Reading a nanobody interface, mutant by mutant

The starting design is a nanobody of 119 residues that sits against a mostly helical surface of its target, an antitoxin Xre/MbcA/ParS-like toxin-binding domain-containing protein from Gammaproteobacteria. Every structure and every effect on binding described here comes from computation rather than experiment.

Target sequence: MDKTLETILCSRYPKLLPAQGHGCLQLFGFECQDGWFGLIYAACDLIQQHIDHTGSEQAIASQIKEKFGGLRFYHHGGDDYVAAVVDLVEQLSESVCELCGAPGCIHERNGWLSARCQHHEKCSETSPPDSSARLRQGESLTQVLEAALALFALNSTQTSRWLVSPARAFGMKSPVEQLQEHNGFHDVMTLIGRIEYGVLR

Starting nanobody: EVQLVESGGGLVQPGGSLTLSCAASGFTYSLTLMAWYRQAPGKKRELVAGILGNGFKTYMDSVKGRFTISRDNAKNSVYLQMNSLRAEDTAVYYCATRSYGPGESYAVWGQGTLVTVSS

Computed backbone of the complex, before any changes:
Amino acid sequence: MDKTLETILCSRYPKLLPAQGHGCLQLFGFECQDGWFGLIYAACDLIQQHIDHTGSEQAIASQIKEKFGGLRFYHHGGDDYVAAVVDLVEQLSESVCELCGAPGCIHERNGWLSARCQHHEKCSETSPPDSSARLRQGESLTQVLEAALALFALNSTQTSRWLVSPARAFGMKSPVEQLQEHNGFHDVMTLIGRIEYGVLR
Amino acid sequence: EVQLVESGGGLVQPGGSLTLSCAASGFTYSLTLMAWYRQAPGKKRELVAGILGNGFKTYMDSVKGRFTISRDNAKNSVYLQMNSLRAEDTAVYYCATRSYGPGESYAVWGQGTLVTVSS
């Protein structure tokens, strides 16, 4: 991952992403492309907020990498909430372009699996990193993933499937596709709220 | 055991204001959604305003710009500021939330507080 983006993550989440040690995270940094910054940011933010509020065992990331086209977020410590957040972002990463963060899917190319959008399926060119745009995406994902996990009572598989499945409210776009639209964050949060308030009956 | 107690209802003139409060007990986390519903005589209960655990707010169209939902996590309380009240706002107002059990969740309701908007 770009060093500017890695520095943002490590400076914001020093307890989860410690600078000191001899593990893979300290030695190699983030062994994936920039397109998953938003997912990693959301995972780190949700995990650390949870630990700070509950006083639960501090999770510590040991390695963060791409494997078989998906994100792998290895950690020690944490609780069932931490595990649910990690499982969610790992599953969702298979539908998020590793290069740019746009909606995508797993592709096989010469025996290698990778998560790519339609554009990056055929082209490996990337724009220079825009840290402000990456951070805004991460902040939006943090709120969407938190709300969606709550909707499904921490069931990461149901949450991931809902996020990538066509929704009638979005003209058969998925929630992750709708997030790319001008008002996409508010549209997705509004739908989550409608479902939540609808089941209170 | 989550319990909700509403307060702040009463009689008010058209154009007036009221603040409803909902005190919660038994919460272990401050990230749980909170909502206000209302039910007028002979009508269905309807969502008035909601606030998700992360602070995202929703309002029904007829109250947008007049009502404001807020929460104070330190007091485990949610508030509904109601301004520019109209006769059609007359209803019993209910606070609601979700409680989570093993493998499922369920709704929790307060007892309700009456708001009457009348000359």

Residues are numbered sequentially along each chain, not by an antibody scheme, and all mutations are in the binder. The nanobody uses its three variable loops, CDR1 to CDR3, and part of its framework. Binder residues L33, A35, L47, L52 and T58 gather around target Y197, while binder Y37 and W109 lie against target L200. In CDR2, F56 rests on target H186, M189 and T190, and in CDR3, R98 forms a salt bridge with target E196. This design is the first baseline for comparison.

What happens with T58I in CDR2 and R98M in CDR3? Predicted affinity decreases sharply, and the mutant cannot be placed on the target with confidence. In the baseline, T58 touches target Y197 and R98 pairs with target E196. Methionine is long and flexible but uncharged, so losing the salt bridge is a plausible cause, although T58I may share the blame.

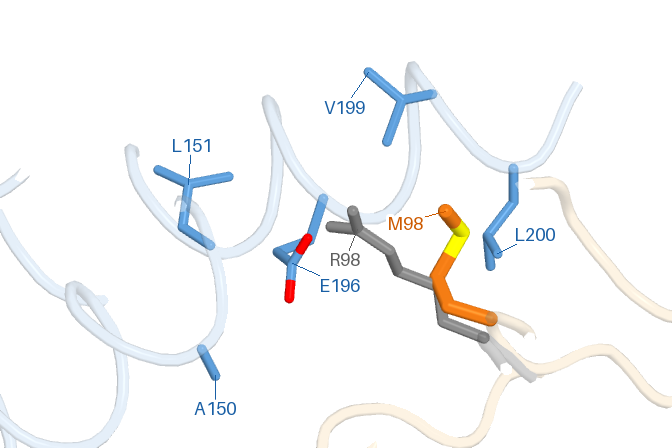
R98M laid onto the baseline pose, with the old side chain gray, the new one orange and target residues, including E196 and L200, blue. The close-ups each come from a single predicted structure, whose polar contacts are dashed; the text follows the consensus of the predictions, so the two can differ.

How does L33V in CDR1 fare? The modelled interface improves, and this mutant becomes the baseline. Valine meets the same target residues as leucine, E196, Y197 and L200, so the contacts alone do not explain the gain. The shorter branched side chain may simply fit the space more comfortably.

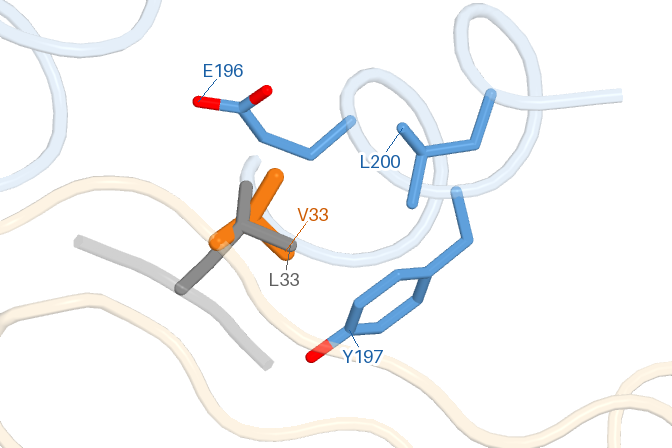
L33V beside target E196, Y197 and L200.

What of G50Y in CDR2 together with R98H? This mutant is predicted to bind far more weakly, with no reliable pose. The backbone of G50 hydrogen-bonds to target Y197, and a tyrosine may crowd that spot. Histidine, shorter than arginine and usually neutral, is also unlikely to reproduce the salt bridge to target E196 or the hydrogen bond to the backbone of target L151.

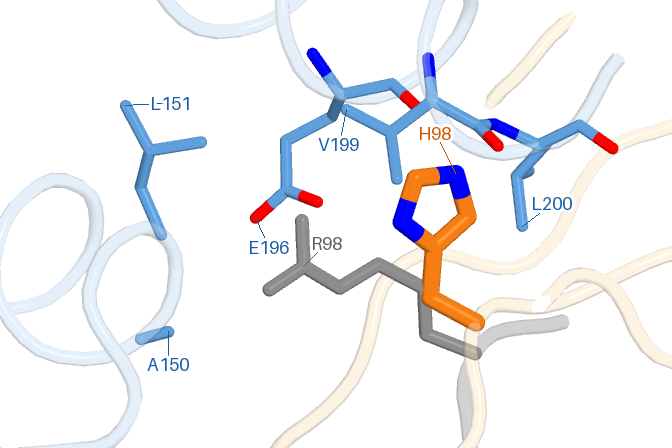
R98H laid onto the baseline pose, near target L151, E196, V199 and L200.

Suppose L52D in CDR2 is paired with R98Y: what follows? Predicted affinity is much lower, and the binding geometry is uncertain. L52 lies against target G193, E196 and Y197, so aspartate would bring a negative charge close to a glutamate just as R98Y removes that glutamate's positive partner. Either mutation could account for the loss.

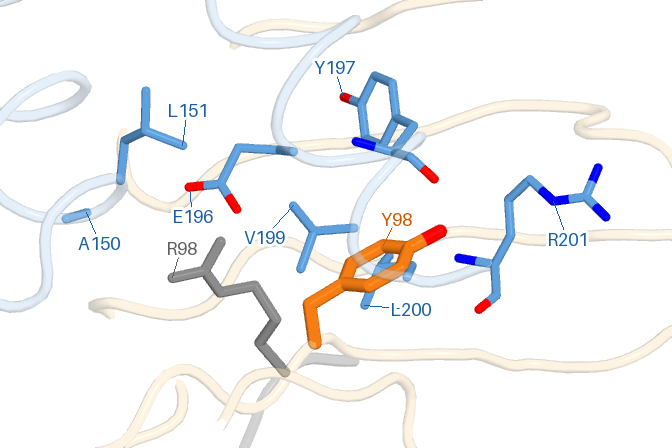
R98Y laid onto the baseline pose, with target E196, Y197, L200 and their neighbours.

Does V33A change the picture? Predicted affinity is essentially unchanged, so valine stays. Alanine still touches target E196 but no longer reaches Y197 or L200. Other contacts shift in both directions: binder G50 loses its hydrogen bond to target Y197, while binder Y100 gains packing against target A150. The gains and losses may roughly cancel.

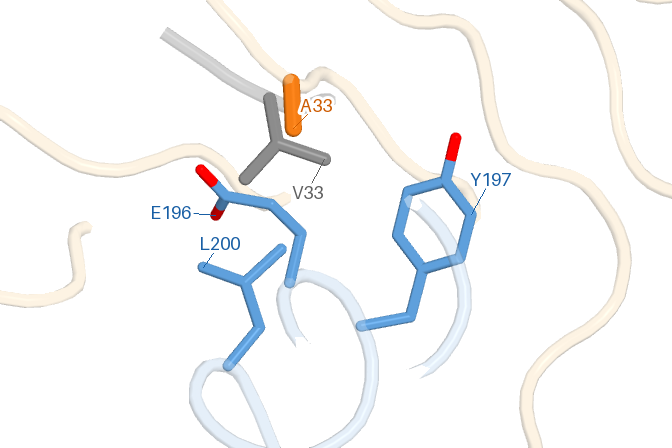
V33A with target E196, Y197 and L200.

What does exchanging one isomer for another, I51L in CDR2, do? The modelled interface deteriorates severely. Both residues hydrogen-bond to target Y197 through their backbone, so the contacts offer no explanation. One possibility is that isoleucine, which branches closer to the backbone, better supports the local shape of the nanobody.

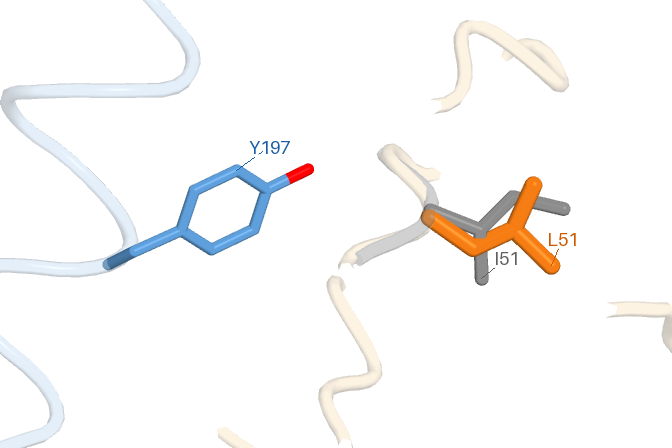
I51L next to target Y197.

Where do T32P in CDR1 and G101R in CDR3 lead? Predicted affinity increases, and both mutations join V33 in the baseline. Neither original residue has a steady contact, whereas P32 grazes target A150 and E196 and R101 grazes target A153. Binder Y100 trades a hydrogen bond to the backbone of target A150 for packing against A150 and L154, and binder R98 loses its bond to target L151. Proline restricts a backbone and replacing glycine removes flexibility, so the benefit may come from loop shape, but neither mutation can be credited alone.

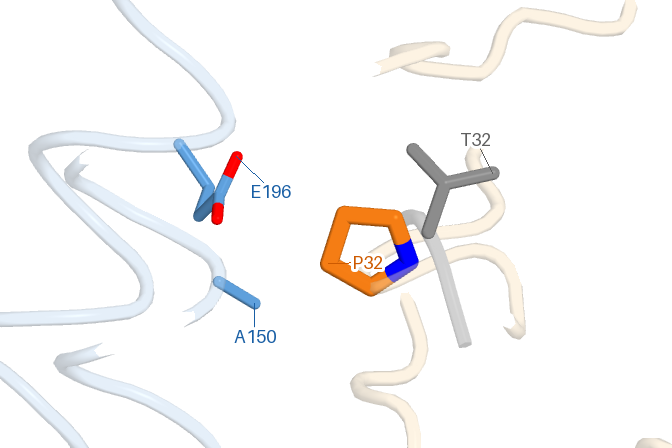
T32P near target A150 and E196.

How does I51L behave alongside F56L, also in CDR2? The pair is expected to reduce affinity greatly. Position 51 keeps its backbone hydrogen bond, but L56 only brushes target H186 and T190 and leaves M189, all of which the phenylalanine ring covers. That lost packing may matter, though I51L is damaging by itself on the earlier baseline and could explain the result.

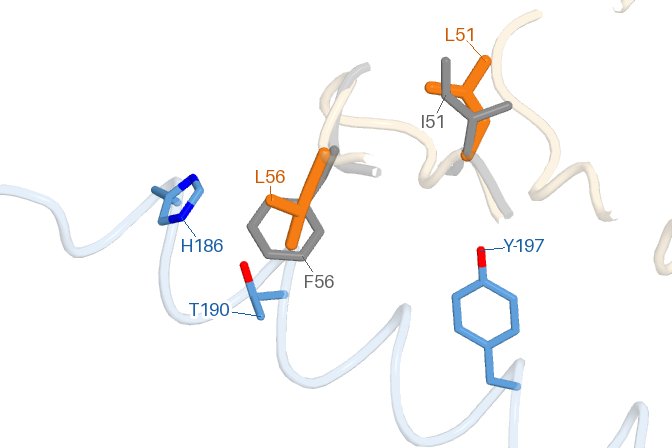
F56L and I51L with target H186, T190 and Y197, the old binder laid onto the new pose.

What comes of Y29K in CDR1 with P102G in CDR3? The mutant is predicted to bind much more weakly. In the current baseline, Y29 rests against target Y81 and L154, and P102 also meets L154. Neither replacement holds a steady contact, and binder N54 loses its hydrogen bond to target Q143. This largely nonpolar patch seems to suit the two rings better than a flexible lysine and a glycine.

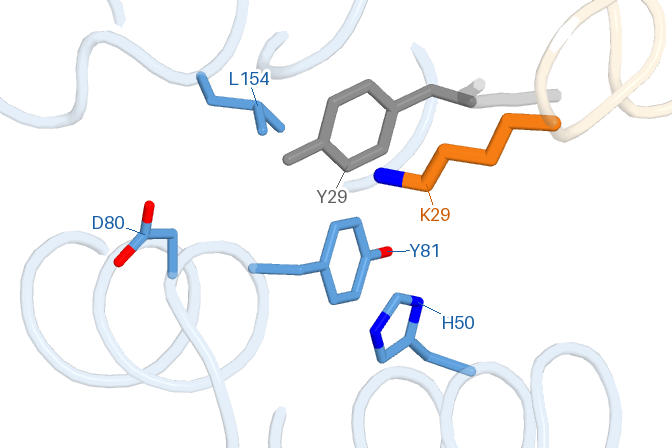
Y29K with target H50, D80, Y81 and L154.

And if F56L is combined with E104W in CDR3? Predicted affinity is far lower, and no dependable pose emerges. E104 only skims target A153, and a bulky tryptophan might disturb the loop there, while leucine probably covers less of the target helix than F56 does. The two effects cannot be separated.

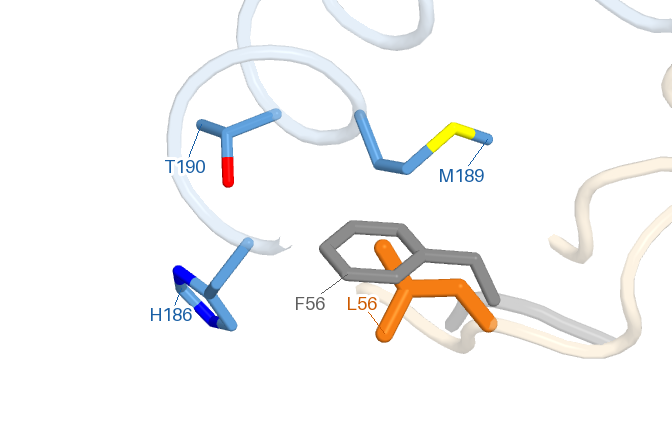
F56L laid onto the baseline pose, against target H186, M189 and T190.

What does R98L do on its own? It is expected to reduce affinity drastically, leaving the nanobody's placement in doubt. In this baseline, arginine forms the salt bridge to target E196 and a hydrogen bond to the backbone of target A150, and a leucine side chain can make neither. Because this mutation stands alone, it suggests that losing R98 could also be enough to explain the earlier double mutants with methionine, histidine or tyrosine here.

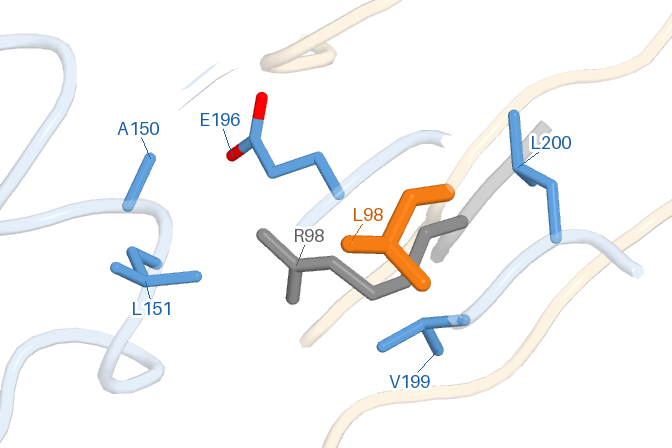
R98L among target A150, L151, E196, V199 and L200.

How do P32L in CDR1 and A96I in CDR3 turn out? Predicted affinity decreases steeply, and the mutant has no well-defined pose. The original residues make only glancing contacts, P32 with target A150 and E196 and A96 with target L200. Larger side chains may not fit, or losing proline may loosen CDR1, but the contacts cannot settle the matter.

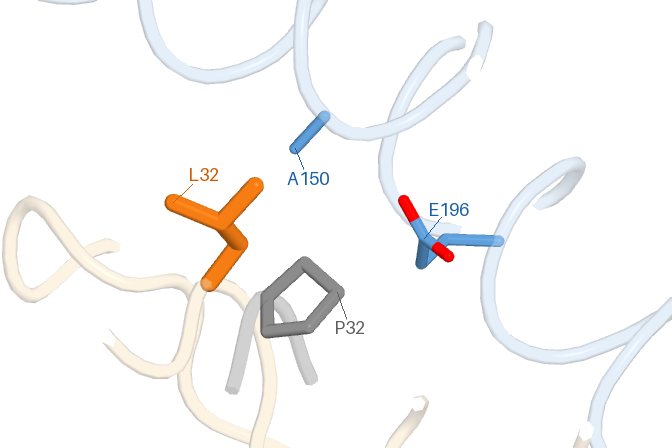
P32L beside target A150 and E196.

What if V33K puts a positive charge near target E196? The mutant is predicted to bind far more weakly and cannot be positioned reliably. Although lysine could in principle pair with the glutamate, V33 also sits against target Y197 and L200. A long, charged side chain is probably hard to accommodate there, especially with binder R98 already engaging E196.

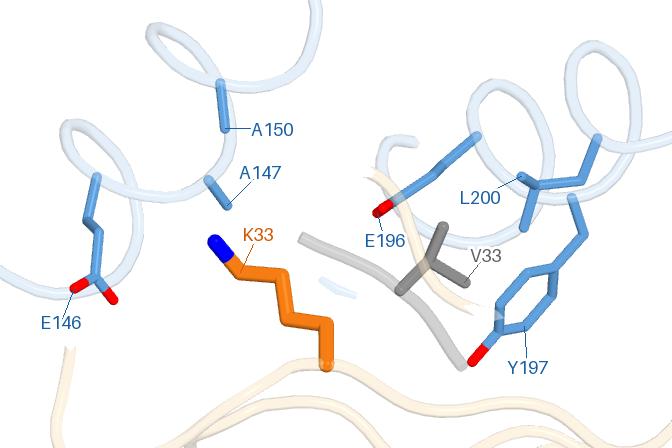
V33K with target E146, A147, A150, E196, Y197 and L200.

What about V33P together with N54S in CDR2? Predicted affinity holds about level, and neither mutation is kept. Proline retains target E196 and exchanges Y197 and L200 for A150. Serine preserves the hydrogen bond to target Q143 and adds one from its backbone to target E146, while binder Y100 and P102 lose contact with target L154. Taken with the alanine mutant, this suggests that position 33 tolerates several compact, nonpolar residues.

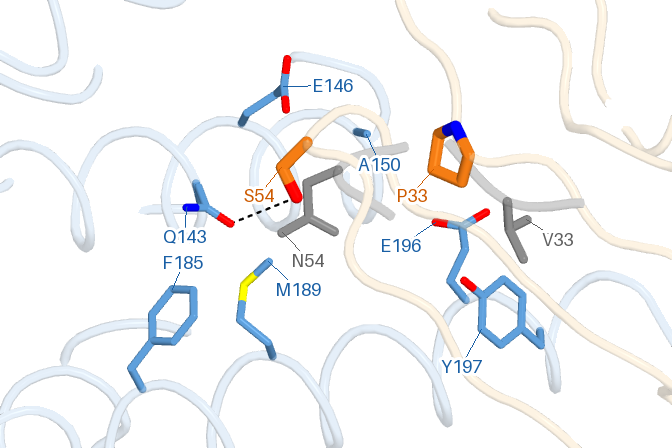
N54S and V33P with target residues including Q143, E146, A150 and E196.

What is the effect of S30R in CDR1 with L52F in CDR2? The pair is expected to enhance affinity, and both enter the baseline. S30 has no steady contact, but the longer arginine reaches target Q49 with a hydrogen bond. F52 keeps leucine's contacts with target G193 and E196 and extends to A147, M189 and I192, a nonpolar surface that should suit an aromatic ring. Binder Y29 also gains target H50, and binder G103 forms a backbone hydrogen bond with target A153. Both mutations plausibly help, in unknown shares.

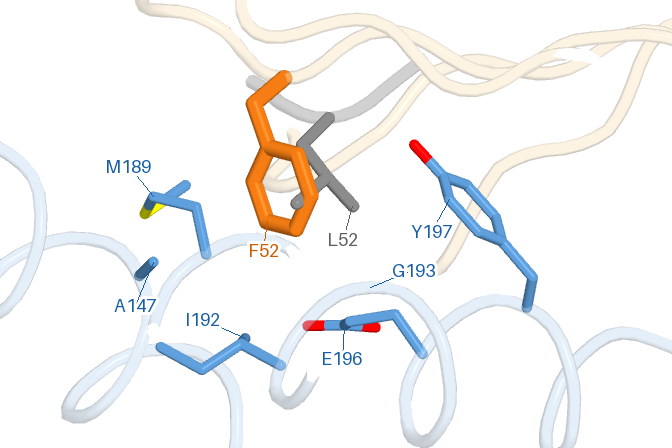
L52F with target A147, M189, I192, G193, E196 and Y197.

How do two serines in CDR1, T28S and Y29S, compare with the baseline? The modelled interface deteriorates markedly. Position 28 loses only faint contacts with target H53 and T54, but position 29 gives up target H50, Y81 and L154 for a light touch on H53. Binder Y100 and P102 come away from target L154 as well. Losing the tyrosine ring is the likelier cause, consistent with the Y29K mutant, although neither isolates it.

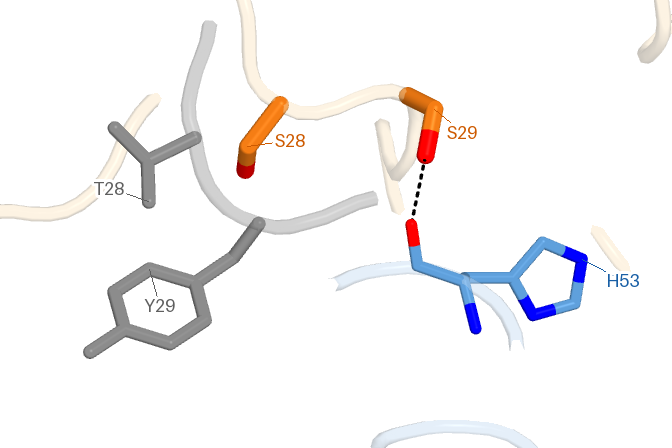
Y29S and T28S near target H53, the old binder laid onto the new pose.

Does A107Q in CDR3 make a difference? The mutant is predicted to bind about as tightly as the baseline, so alanine remains. Where alanine hardly reaches target L200, glutamine lies against it and hydrogen-bonds to the backbone of target V199. The cost of ordering a flexible polar side chain and stripping away its water may offset these new contacts.

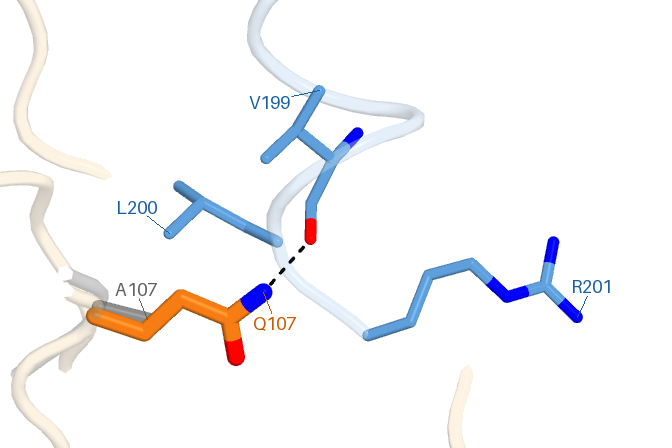
A107Q beside target V199, L200 and R201.

What does T97F in CDR3 bring? Predicted affinity is much lower, and the mutation is dropped. Both side chains make only marginal contact with target L200, and neighbouring binder R98 actually gains contacts with target L151, V199 and L200. The contacts do not explain the loss, which might reflect strain from a bulky ring at the base of the loop.

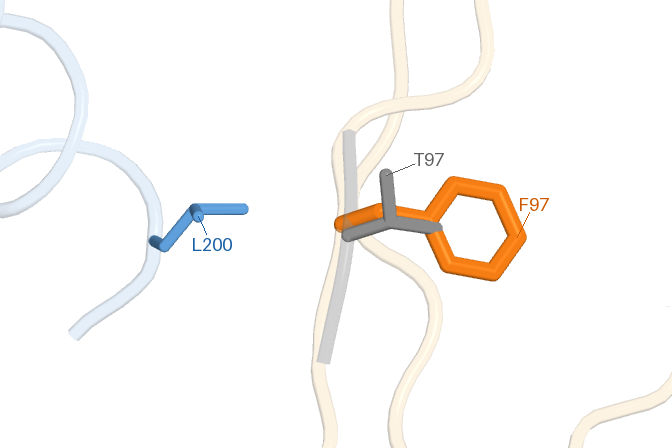
T97F near target L200.

The best design overall carries S30R, T32P, L33V, L52F and G101R. It is predicted to bind far more tightly than the starting nanobody, and its interface is modelled with confidence.

Final nanobody: EVQLVESGGGLVQPGGSLTLSCAASGFTYRLPVMAWYRQAPGKKRELVAGIFGNGFKTYMDSVKGRFTISRDNAKNSVYLQMNSLRAEDTAVYYCATRSYRPGESYAVWGQGTLVTVSS

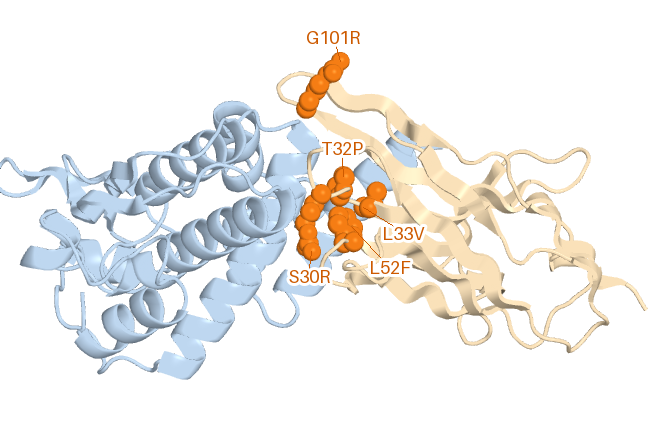
The whole final complex, with the target pale blue, the binder pale orange and the side chains that differ from the start as orange spheres.

The predictions favor a binder that offers arginine at position 98 to target E196 and surrounds target Y197 and L200 with largely nonpolar side chains, including V33, A35, Y37, L47 and W109. Position 33 does best with valine among the residues tried, and appears to tolerate alanine or proline. On the evidence of paired mutations, the predictions also favor aromatic rings at binder positions 52 and 56 against the target helix around M189, tyrosine at 29 joining Y100 and P102 around target L154, arginine at 30 reaching target Q49, and P32 together with R101.

They disfavor replacing R98, putting lysine at 33, and exchanging the rings at 29 and 56 for non-aromatic side chains, though those exchanges are never tested alone. They also argue for keeping I51 and T97, where mutation is costly even though the side chains have little to do with the target directly. An added contact, as at position 107, does not by itself raise predicted affinity.